Substitutions in a minibinder against a sodium-type flagellar motor component

The starting design is an 88-residue minibinder that rests a helix and the edge of a β-sheet against its target, a component of the bacterial sodium-type flagellar motor. All structures and binding effects described here are predicted by a model, and none is an experimental finding.

Target sequence: MAQPAATATASDGGLSPTSQPMTSTPTSGVDDSGNLQAVPLYRQDELLNWIEQGRHLQQVKQDRCQLTQDIEVRAEVMKVPAYQFLWGDMLAWGVCIKPNAELGVKFMWEAANQGLAPALEQLGRYYWKGTLVQKDLLKAETLMREAASLGFQRAQVEWVEMLLQGLGSPLDYEEAYHWLHSTVIGDKALHQKATSLLNRLGNRMPANAIARAKAMR

Starting binder sequence: MSYEAFALIKLLKKAMRVIVYVIDDNGKKTLLHQGDVPKKDPNDPDSVAAAEKEARFVAFYALKKFMQENGLEELDINIYQSPKPGEN

This is the structural model for those sequences.
């Protein structure tokens, strides 16, 4: 709903205060509300979009790290998965704060345990490549499969890639084919990769399994 | 029932004042928290930064408690705060 940005909504030019910041008792809302500034917070849907595009850390830097304390408290107190992802990534790579990779991975796990598909995909890549954690290919495939099952397009591509490398089970080929075939990919490079991966996966499948995967609802 | 939430964090000489309230669909205001977080040393920037951080945590704990009591998964939160000394 409403947005937000108190600054934007207050574009009447006056800070004639937010209409009712206090109780309606006779205590006046006049006392110093004009000396306060709206904090331009991220909306959750906006943050999720930046995370999926990989632009979330760039956005934090563009905002000159003004929201570091807000991001921390929303990750730690409110336990909002998108903020846990952002805070975890900031910790892991030292954006606006001293790096702490171990704590960053912990927050990423908290977001993943709440079902955040980008967090599942990122941890899947971490265990697949040994980034910040010891490589663990079984865990990597499990995490990537979970992200793909939630509809996260990048994970659907990467899961097929893992299957083609011999990770996971051929019993999953039909489902992996279905998910990747059914998704609409707008990015040209990703689309080309997905097409190649589907062709290669199909070469390992009987024709009737391919037909079922394409017809699945 | 939907709510809009406000956290006001005001810099005073010896404390950070925290006021947290919500406004419901009918325009009814409910105060969730009002209190001061003292600055251990008002002239030490690290002490002021610590009080500011604590004030924000206090505000968000009050908001989280409200959400839990009302079964809310999301809350439209607006934060207003004093400009930091020496900024702008």
């Amino acid at each position: 709903m409403a947005q937000p940005a108190a600054t934007a909504t207050a574009s009447d030019g006056g800070l004639s205060p937010t209409s009712q910041p206090m109780t309606s008792t006779p205590t006046s809302g006049v006392d110093d509300s004009g000396n306060l500034q709206a904090v331009p917070l991220y909306r959750q849907d906006e943050l999720l979009n930046w995370i999926e595009q990989g632009r979330h850390l760039q956005q934090v830097k563009q905002d000159r790290c003004q929201l570091t304390q807000d991001i921390e408290v929303r990750a730690e107190v409110m336990k909002v998965p998108a903020y846990q992802f952002l805070w975890g990534d900031m910790l892991a790579w030292g954006v606006c704060i001293k790096p702490n990779a171990e704590l960053g991975v912990k927050f990423m796990w908290e977001a993943a345990n709440q079902g955040l598909a980008p967090a599942l995909e990122q941890l899947g890549r971490y265990y697949w490549k040994g980034t910040l954690v010891q490589k663990d290919l079984l865990k990597a495939e499990t995490l990537m499969r979970e992200a793909a099952s939630l509809g996260f397009q990048r994970a659907q591509v990467e899961w097929v890639e893992m299957l083609l490398q011999g990770l996971g089970s051929p019993l999953d080929y039909e489902e992996a084919y279905h998910w990747l075939h059914s998704t609409v990919i707008g990015d040209k490079a990703l689309h080309q990769k997905a097409t190649s991966l589907l062709n290669r996966l199909g070469n390992r499948m009987p024709a009737n399994a391919i037909a079922r995967a394409k017809a699945m609802r | 029932m939907s709510y809009e939430a406000f956290a006001l964090i005001k810099l005073l000489k010896k404390a950070m004042r925290v006021i947290v309230y919500v406004i419901d669909d009918n325009g009814k205001k409910t105060l969730l928290h009002q209190g001061d977080v003292p600055k251990k040393d008002p002239n030490d920037p690290d002490s002021v930064a610590a009080a500011e951080k604590e004030a924000r945590f206090v505000a968000f704990y009050a908001l989280k408690k409200f959400m839990q009591e009302n079964g809310l998964e999301e809350l439209d939160i607006n934060i207003y705060q004093s400009p930091k000394p020496g900024e702008n």

The binder's helix lies along a target helix. At one end, binder Lys53 forms a salt bridge with target Glu72, and binder Arg56 leans on target Gln69 and Val73. Further along, binder Phe57, Phe60, Tyr61, Lys64 and Met67 cover a largely nonpolar patch around target Val73, Val77 and Met78. The binder's fourth strand, through Ile79, Tyr80 and Gln81, runs beside the target loop from Leu36 to Val39 and hydrogen-bonds to its backbone. Each trial alters the best design so far, called the incumbent, and is compared with it.

1. Lys53→Arg exchanges one positive side chain for another on the binder's helix, where the lysine pairs with target Glu72. Predicted affinity decreases sharply, and the starting design remains the incumbent. The variant has no reliable modelled placement on the target, so there are no new contacts to examine. Evidently, keeping the charge is not enough in this design.

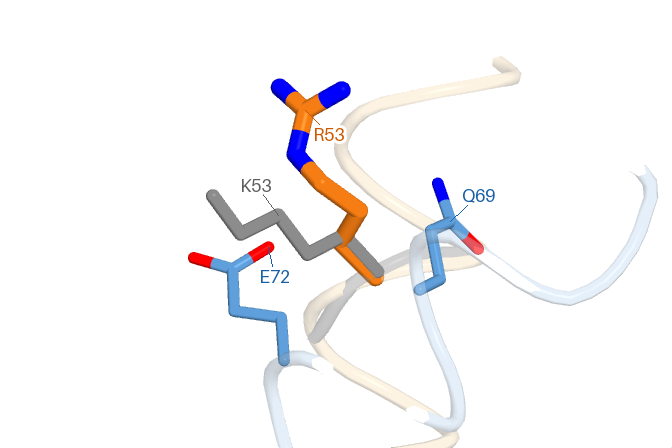
Lys53→Arg overlaid on the incumbent's pose near target Gln69 and Glu72, with the old side chain in gray, the new one in orange and target residues in blue. The close-ups each come from a single predicted structure, whose polar contacts are dashed; the text follows the consensus of the predictions, so the two can differ.

2. Lys53→Tyr puts a neutral aromatic ring in place of the same partner of target Glu72. The substitution is predicted to be very harmful and is dropped. How this variant would sit is uncertain. Tyrosine cannot form the salt bridge, but since arginine also fares badly in this background, lost charge is at most a partial explanation.

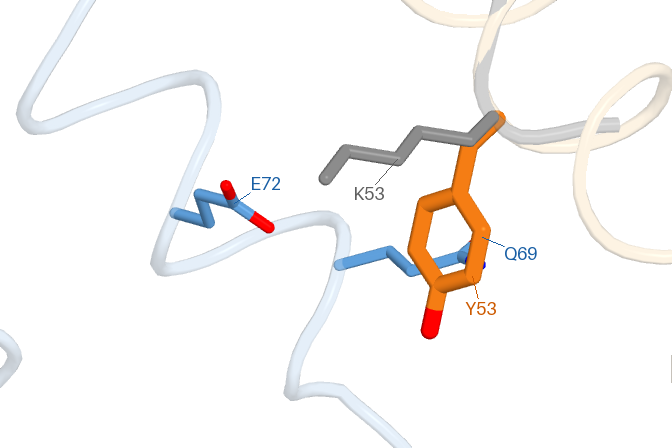
Lys53→Tyr overlaid on the incumbent's pose, beside target Gln69 and Glu72.

3. Ile19→Met changes a residue in the binder's second strand that has no consistent contact with the target. A large decrease in predicted affinity follows, and isoleucine stays. No dependable complex emerges, and the contacts do not explain why. One possibility is that the β-branched isoleucine supports the binder's own sheet better than a flexible methionine.

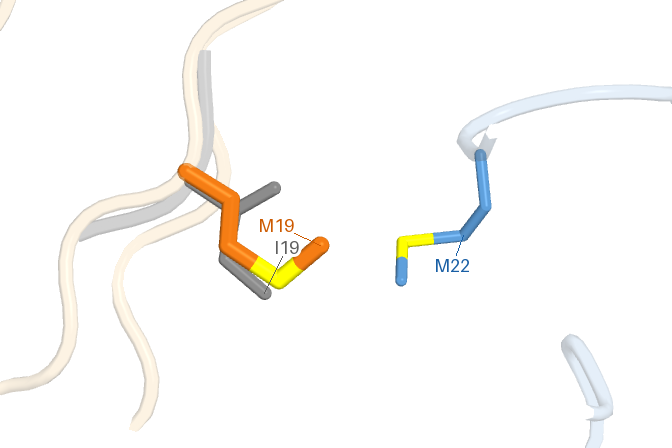
Ile19→Met superimposed on the incumbent's pose, with target Met22.

4. Lys53→Arg/Arg56→His alters two helix residues, the lysine paired with target Glu72 and the arginine lying against target Gln69 and Val73. Together they are predicted to be strongly harmful, and neither is kept. The variant cannot be placed with confidence. Histidine is shorter than arginine and mostly uncharged, but its effect is unknown, because Lys53→Arg alone already causes a large loss here.

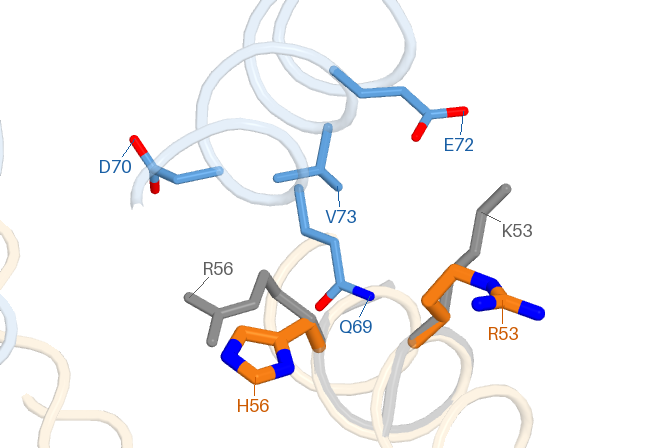
Lys53→Arg/Arg56→His on the incumbent's pose, with target Gln69, Asp70, Glu72 and Val73.

5. Ile77→Tyr/Ser82→Leu enlarges two binder residues at the margin of the interface. The strand isoleucine grazes target Leu41, Arg74 and Met78, while the loop serine brushes target Asn35 and Leu36. Predicted affinity falls steeply, so the incumbent stands. The binding mode is unresolved. Extra bulk at either end of the fourth strand may hinder its approach to the target loop, though neither substitution can be singled out.

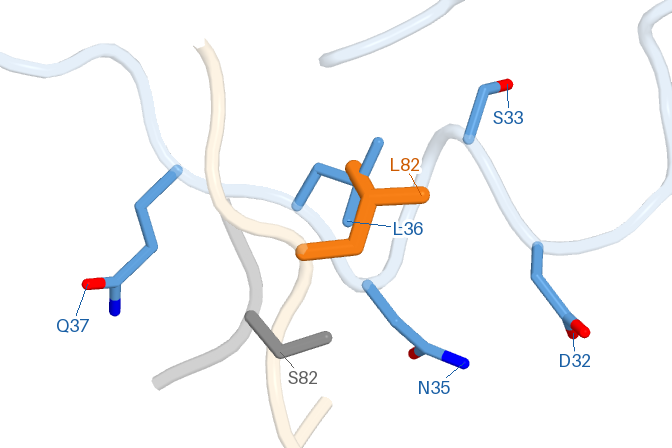
Ser82→Leu overlaid on the incumbent's pose, near target Asn35, Leu36 and Gln37.

6. Glu52→Phe replaces an acidic helix residue that only lightly touches target Gln69. The model predicts a much weaker binder, and glutamate is retained. No convincing arrangement of the two proteins is found. A large hydrophobic ring may be ill suited to this polar edge, although so slight an original contact hardly accounts for the size of the loss.

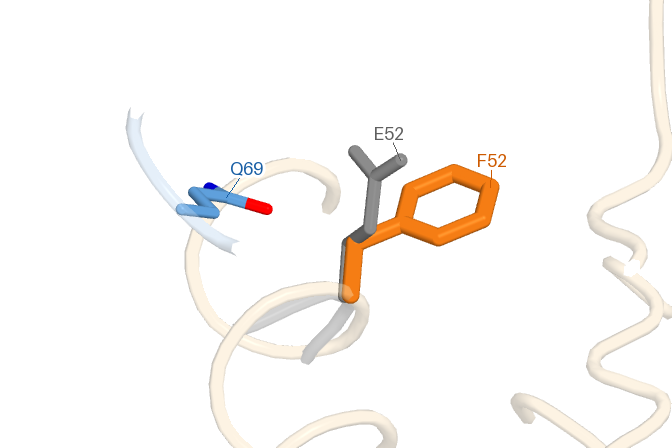
Glu52→Phe superimposed on the incumbent's pose, next to target Gln69.

7. Lys29→Glu/Pro83→Lys reverses a charge in the binder's third strand, which skims target Ser19 and Gln20, and replaces a loop proline resting on target Gln37. The pair is predicted to be very harmful and is set aside. The variant's position is uncertain. Removing proline could loosen the loop, and the charge reversal could disturb local electrostatics, but the trial does not separate these possibilities.

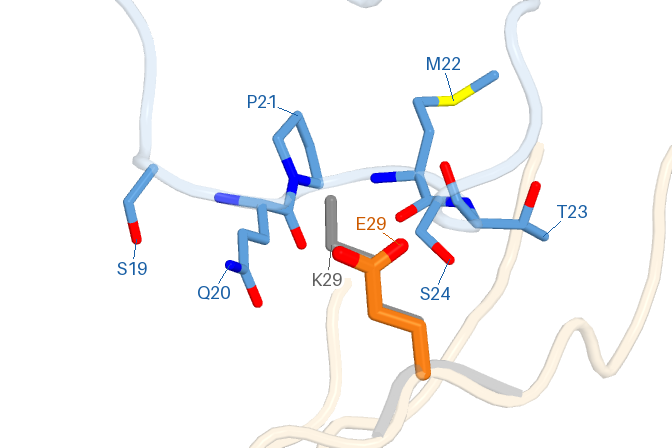
Lys29→Glu on the incumbent's pose, alongside the target stretch from Ser19 to Ser24.

8. Gln81→Phe changes a fourth-strand residue that shares a backbone hydrogen bond with target Gln37 and touches target Val39. Predicted affinity decreases greatly, leaving the incumbent in place. There is no trustworthy pose to inspect. Phenylalanine has the same backbone groups to offer, so the likelier difficulty is fitting its rigid ring beside the target loop.

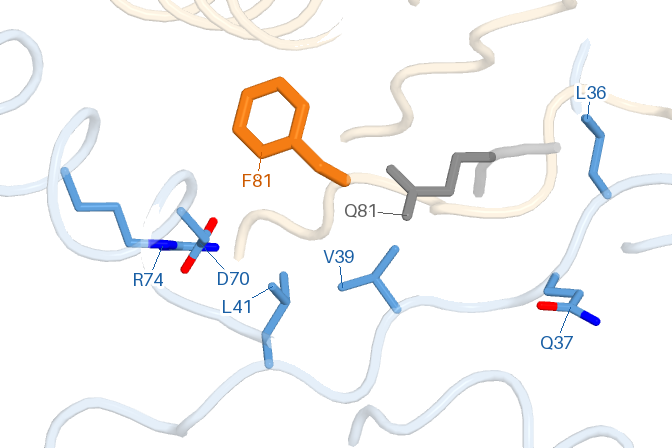
Gln81→Phe overlaid on the incumbent's pose, with target Gln37, Val39, Asp70 and Arg74 among its neighbours.

9. Phe60→Val shrinks the helix residue that spans target Val73, Arg74, Val77 and Met78. This is predicted to be severely harmful, and phenylalanine stays. The model no longer settles on a clear complex. Valine probably cannot reach across the nonpolar patch as the ring does, and its β-branched shape is also less favorable in a helix.

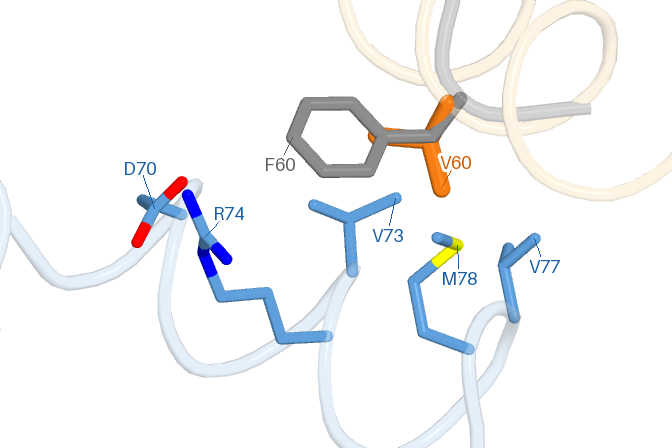
Phe60→Val on the incumbent's pose, facing target Val73, Arg74, Val77 and Met78.

10. Phe57→Lys/Phe60→Tyr makes two helix positions more polar. Binder Phe57 covers target Glu72, Val73, Glu76 and Val77, while binder Phe60 lies on target Val73, Arg74, Val77 and Met78. Computed affinity drops far below the incumbent's, and both substitutions are discarded. No reliable contacts can be read. Lysine might in principle reach the glutamates, but burying a charge and a hydroxyl against the valines plausibly costs more; the share of each is unknown.

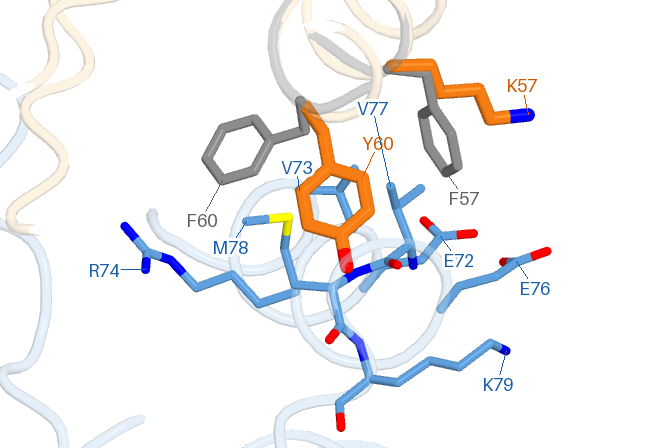
Phe57→Lys/Phe60→Tyr on the incumbent's pose, opposite target Glu72, Val73, Glu76, Val77 and Met78.

11. Lys10→Tyr/Lys64→Arg involves both sheet and helix. Binder Lys10 forms a salt bridge with target Asp32 and touches target Leu36, and binder Lys64 lies against target Met78. The combination is predicted to be highly harmful and is not carried forward. With the pose in doubt, the cause could be the ring at position 10, the broader charged tip at position 64, or both.

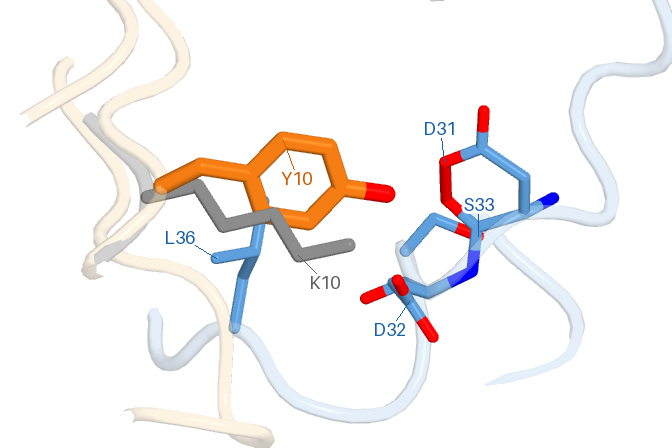
Lys10→Tyr superimposed on the incumbent's pose, near target Asp31, Asp32, Ser33 and Leu36.

12. Ile79→Val trims one carbon from a fourth-strand residue that touches target Val39 and Leu41 and hydrogen-bonds to the backbone of Val39. Predicted affinity increases greatly, and this variant becomes the incumbent. Valine keeps both interactions with target Val39 but gives up Leu41. The binder shifts, and its Arg56 now reaches target Asp70 and forms a salt bridge. The smaller side chain, still β-branched and suited to a strand, may let the binder settle where this charge pair can form.

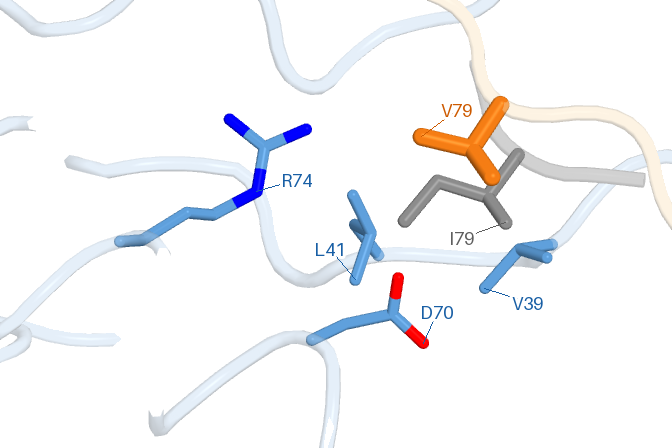
Ile79→Val with target Val39, Leu41, Asp70 and Arg74.

13. Leu8→Val, made in the design now carrying Val79, shortens a first-strand residue that rests on target Leu36. The substitution is predicted to be harmless but brings no clear gain, so leucine stays. Valine still touches target Leu36 in a shifted pose. This contact seems to accept either aliphatic side chain.

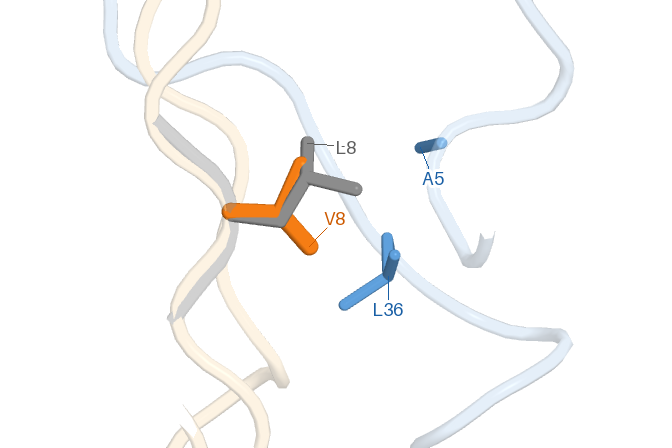
Leu8→Val near target Ala5 and Leu36, with the incumbent overlaid on the variant's pose.

14. Gln81→Ala cuts back the binder side chain that touches target Val39, at a position whose backbone bonds to target Gln37. The result is a large decrease in predicted affinity, and the incumbent is unchanged. The binder moves, and alanine only grazes target Leu36 and Gln37, with the backbone bond and the Val39 contact both gone. A longer side chain apparently helps hold the strand where its backbone can pair.

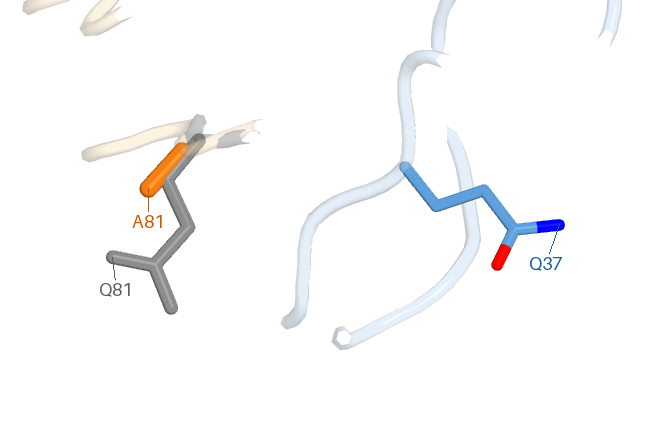
Gln81→Ala beside target Gln37, with the incumbent overlaid on the variant's pose.

15. Met67→Lys introduces a charge where the binder's helix meets target Met78. It is predicted to be very harmful, and methionine is kept. The variant finds no well-defined place on the target. The two side chains are similar in length, which suggests that the trouble lies in bringing a charged group into a nonpolar contact.

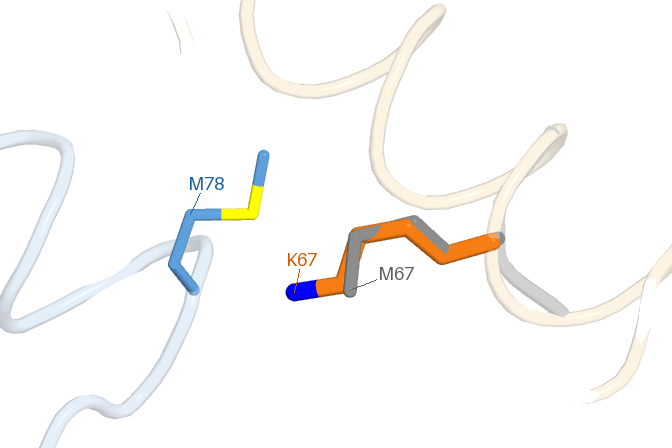
Met67→Lys on the incumbent's pose, facing target Met78.

16. Lys53→Arg/Gln81→Arg replaces the helix lysine paired with target Glu72 and the strand glutamine that meets target Gln37 and Val39. The pair is predicted to be helpful, and both join Val79 in the new incumbent. In a shifted pose, binder Arg53 keeps the salt bridge and also lies against target Gln69 and Glu72, while binder Arg81 preserves the glutamine's contacts. The backbone of binder Ala49 gains a hydrogen bond to target Gln69. A closer fit at this end of the helix may explain the gain, but neither substitution can take the credit alone. Since Lys53→Arg is predicted to be harmful in trial 1, its effect appears to depend on Val79, Arg81 or both.

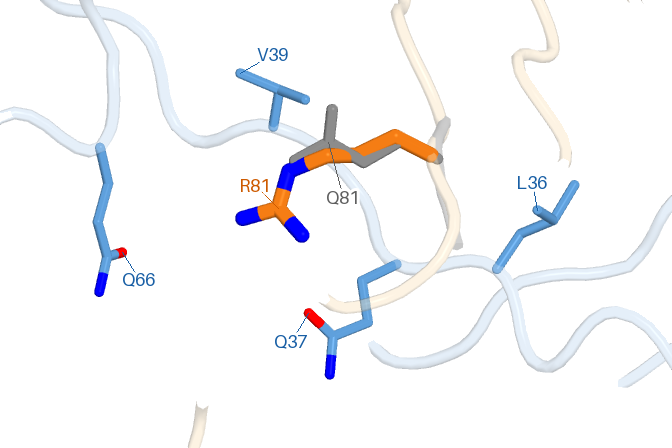
Gln81→Arg with target Leu36, Gln37, Val39 and Gln66, the previous binder overlaid on the variant's pose.

17. Tyr80→Gly removes the fourth-strand side chain that lies along target Leu36, Gln37 and Ala38. Predicted affinity decreases steeply, and tyrosine remains. The modelled complex becomes unreliable. Glycine both takes away a broad packing surface and makes the strand more flexible, either of which could undermine pairing with the target loop.

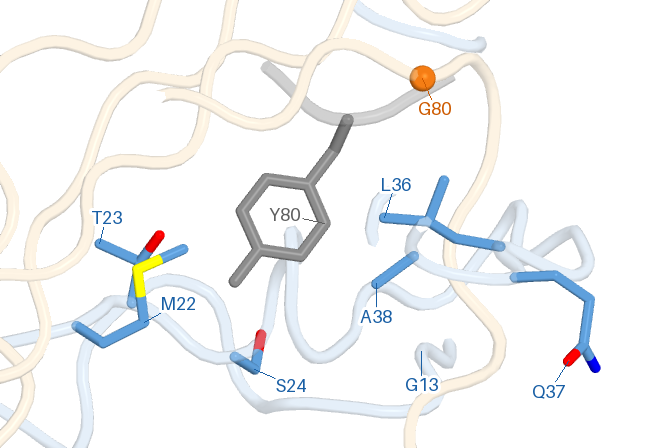
Tyr80→Gly with target residues including Leu36, Gln37 and Ala38.

18. Arg81→Tyr places an aromatic ring where the binder's arginine touches target Val39 and bonds through its backbone to target Gln37. The substitution is predicted to be strongly harmful, so arginine is kept. Tyrosine retains both contacts and adds a hydrogen bond to target Asp70, but the binder adopts a different pose. The local contacts do not explain the loss. Taken with phenylalanine in trial 8, the result suggests that a ring here is hard to accommodate without disturbing the wider interface.

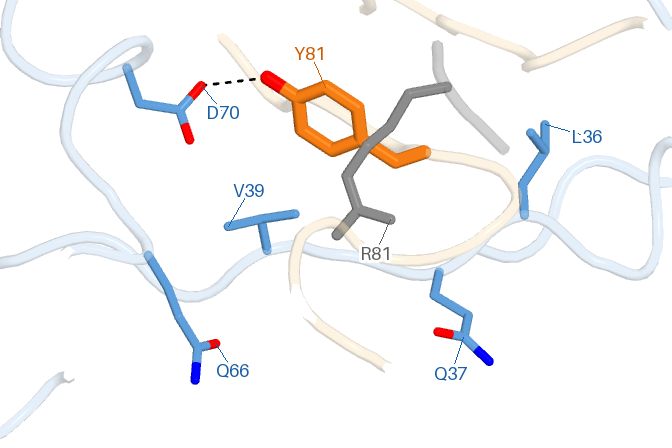
Arg81→Tyr with target Leu36, Gln37, Val39, Gln66 and Asp70.

The best design overall is the one from trial 16, which carries Lys53→Arg/Ile79→Val/Gln81→Arg relative to the start. Its predicted affinity is far higher than the starting design's, and its interface is modelled with confidence.

Final binder sequence: MSYEAFALIKLLKKAMRVIVYVIDDNGKKTLLHQGDVPKKDPNDPDSVAAAEREARFVAFYALKKFMQENGLEELDINVYRSPKPGEN

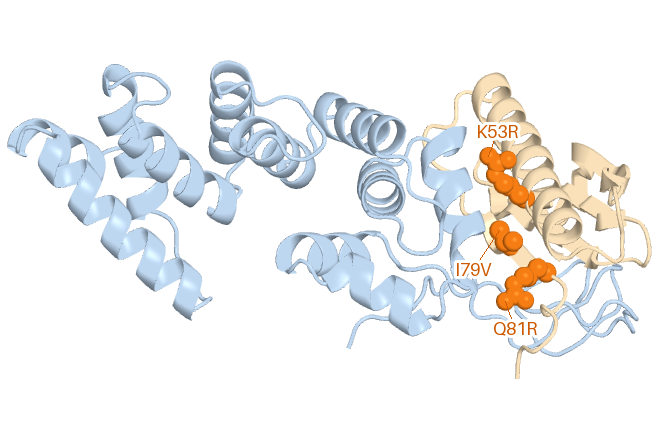
The whole final complex, with the target in pale blue, the binder in pale orange and binder Arg53, Val79 and Arg81 as orange spheres.

On the target's helix, the predictions favor nonpolar cover for Val73, Val77 and Met78. Binder Phe57 and Phe60 provide the centre of that cover, with Tyr61, Lys64 and Met67 alongside. At the polar end, they favor long, positive side chains: binder Arg56 pairs with target Asp70, binder Arg53 pairs with target Glu72, and both touch target Gln69. Arginine at position 53 is supported only in the company of Val79 and Arg81.

Along the target loop from Leu36 to Val39, the predictions favor a binder strand paired through its backbone, with a compact valine at 79, a broad tyrosine at 80 and a long, flexible, polar residue such as arginine or glutamine at 81. Binder position 8 can meet target Leu36 with either leucine or valine. The predictions argue against shrinking binder Phe60, stripping the side chain from 80 or 81, placing a ring at 81, or making the Phe57 and Phe60 pair or Met67 more polar. They also favor leaving binder Ile19 and Glu52 as they are, even though neither has much contact with the target in the starting design.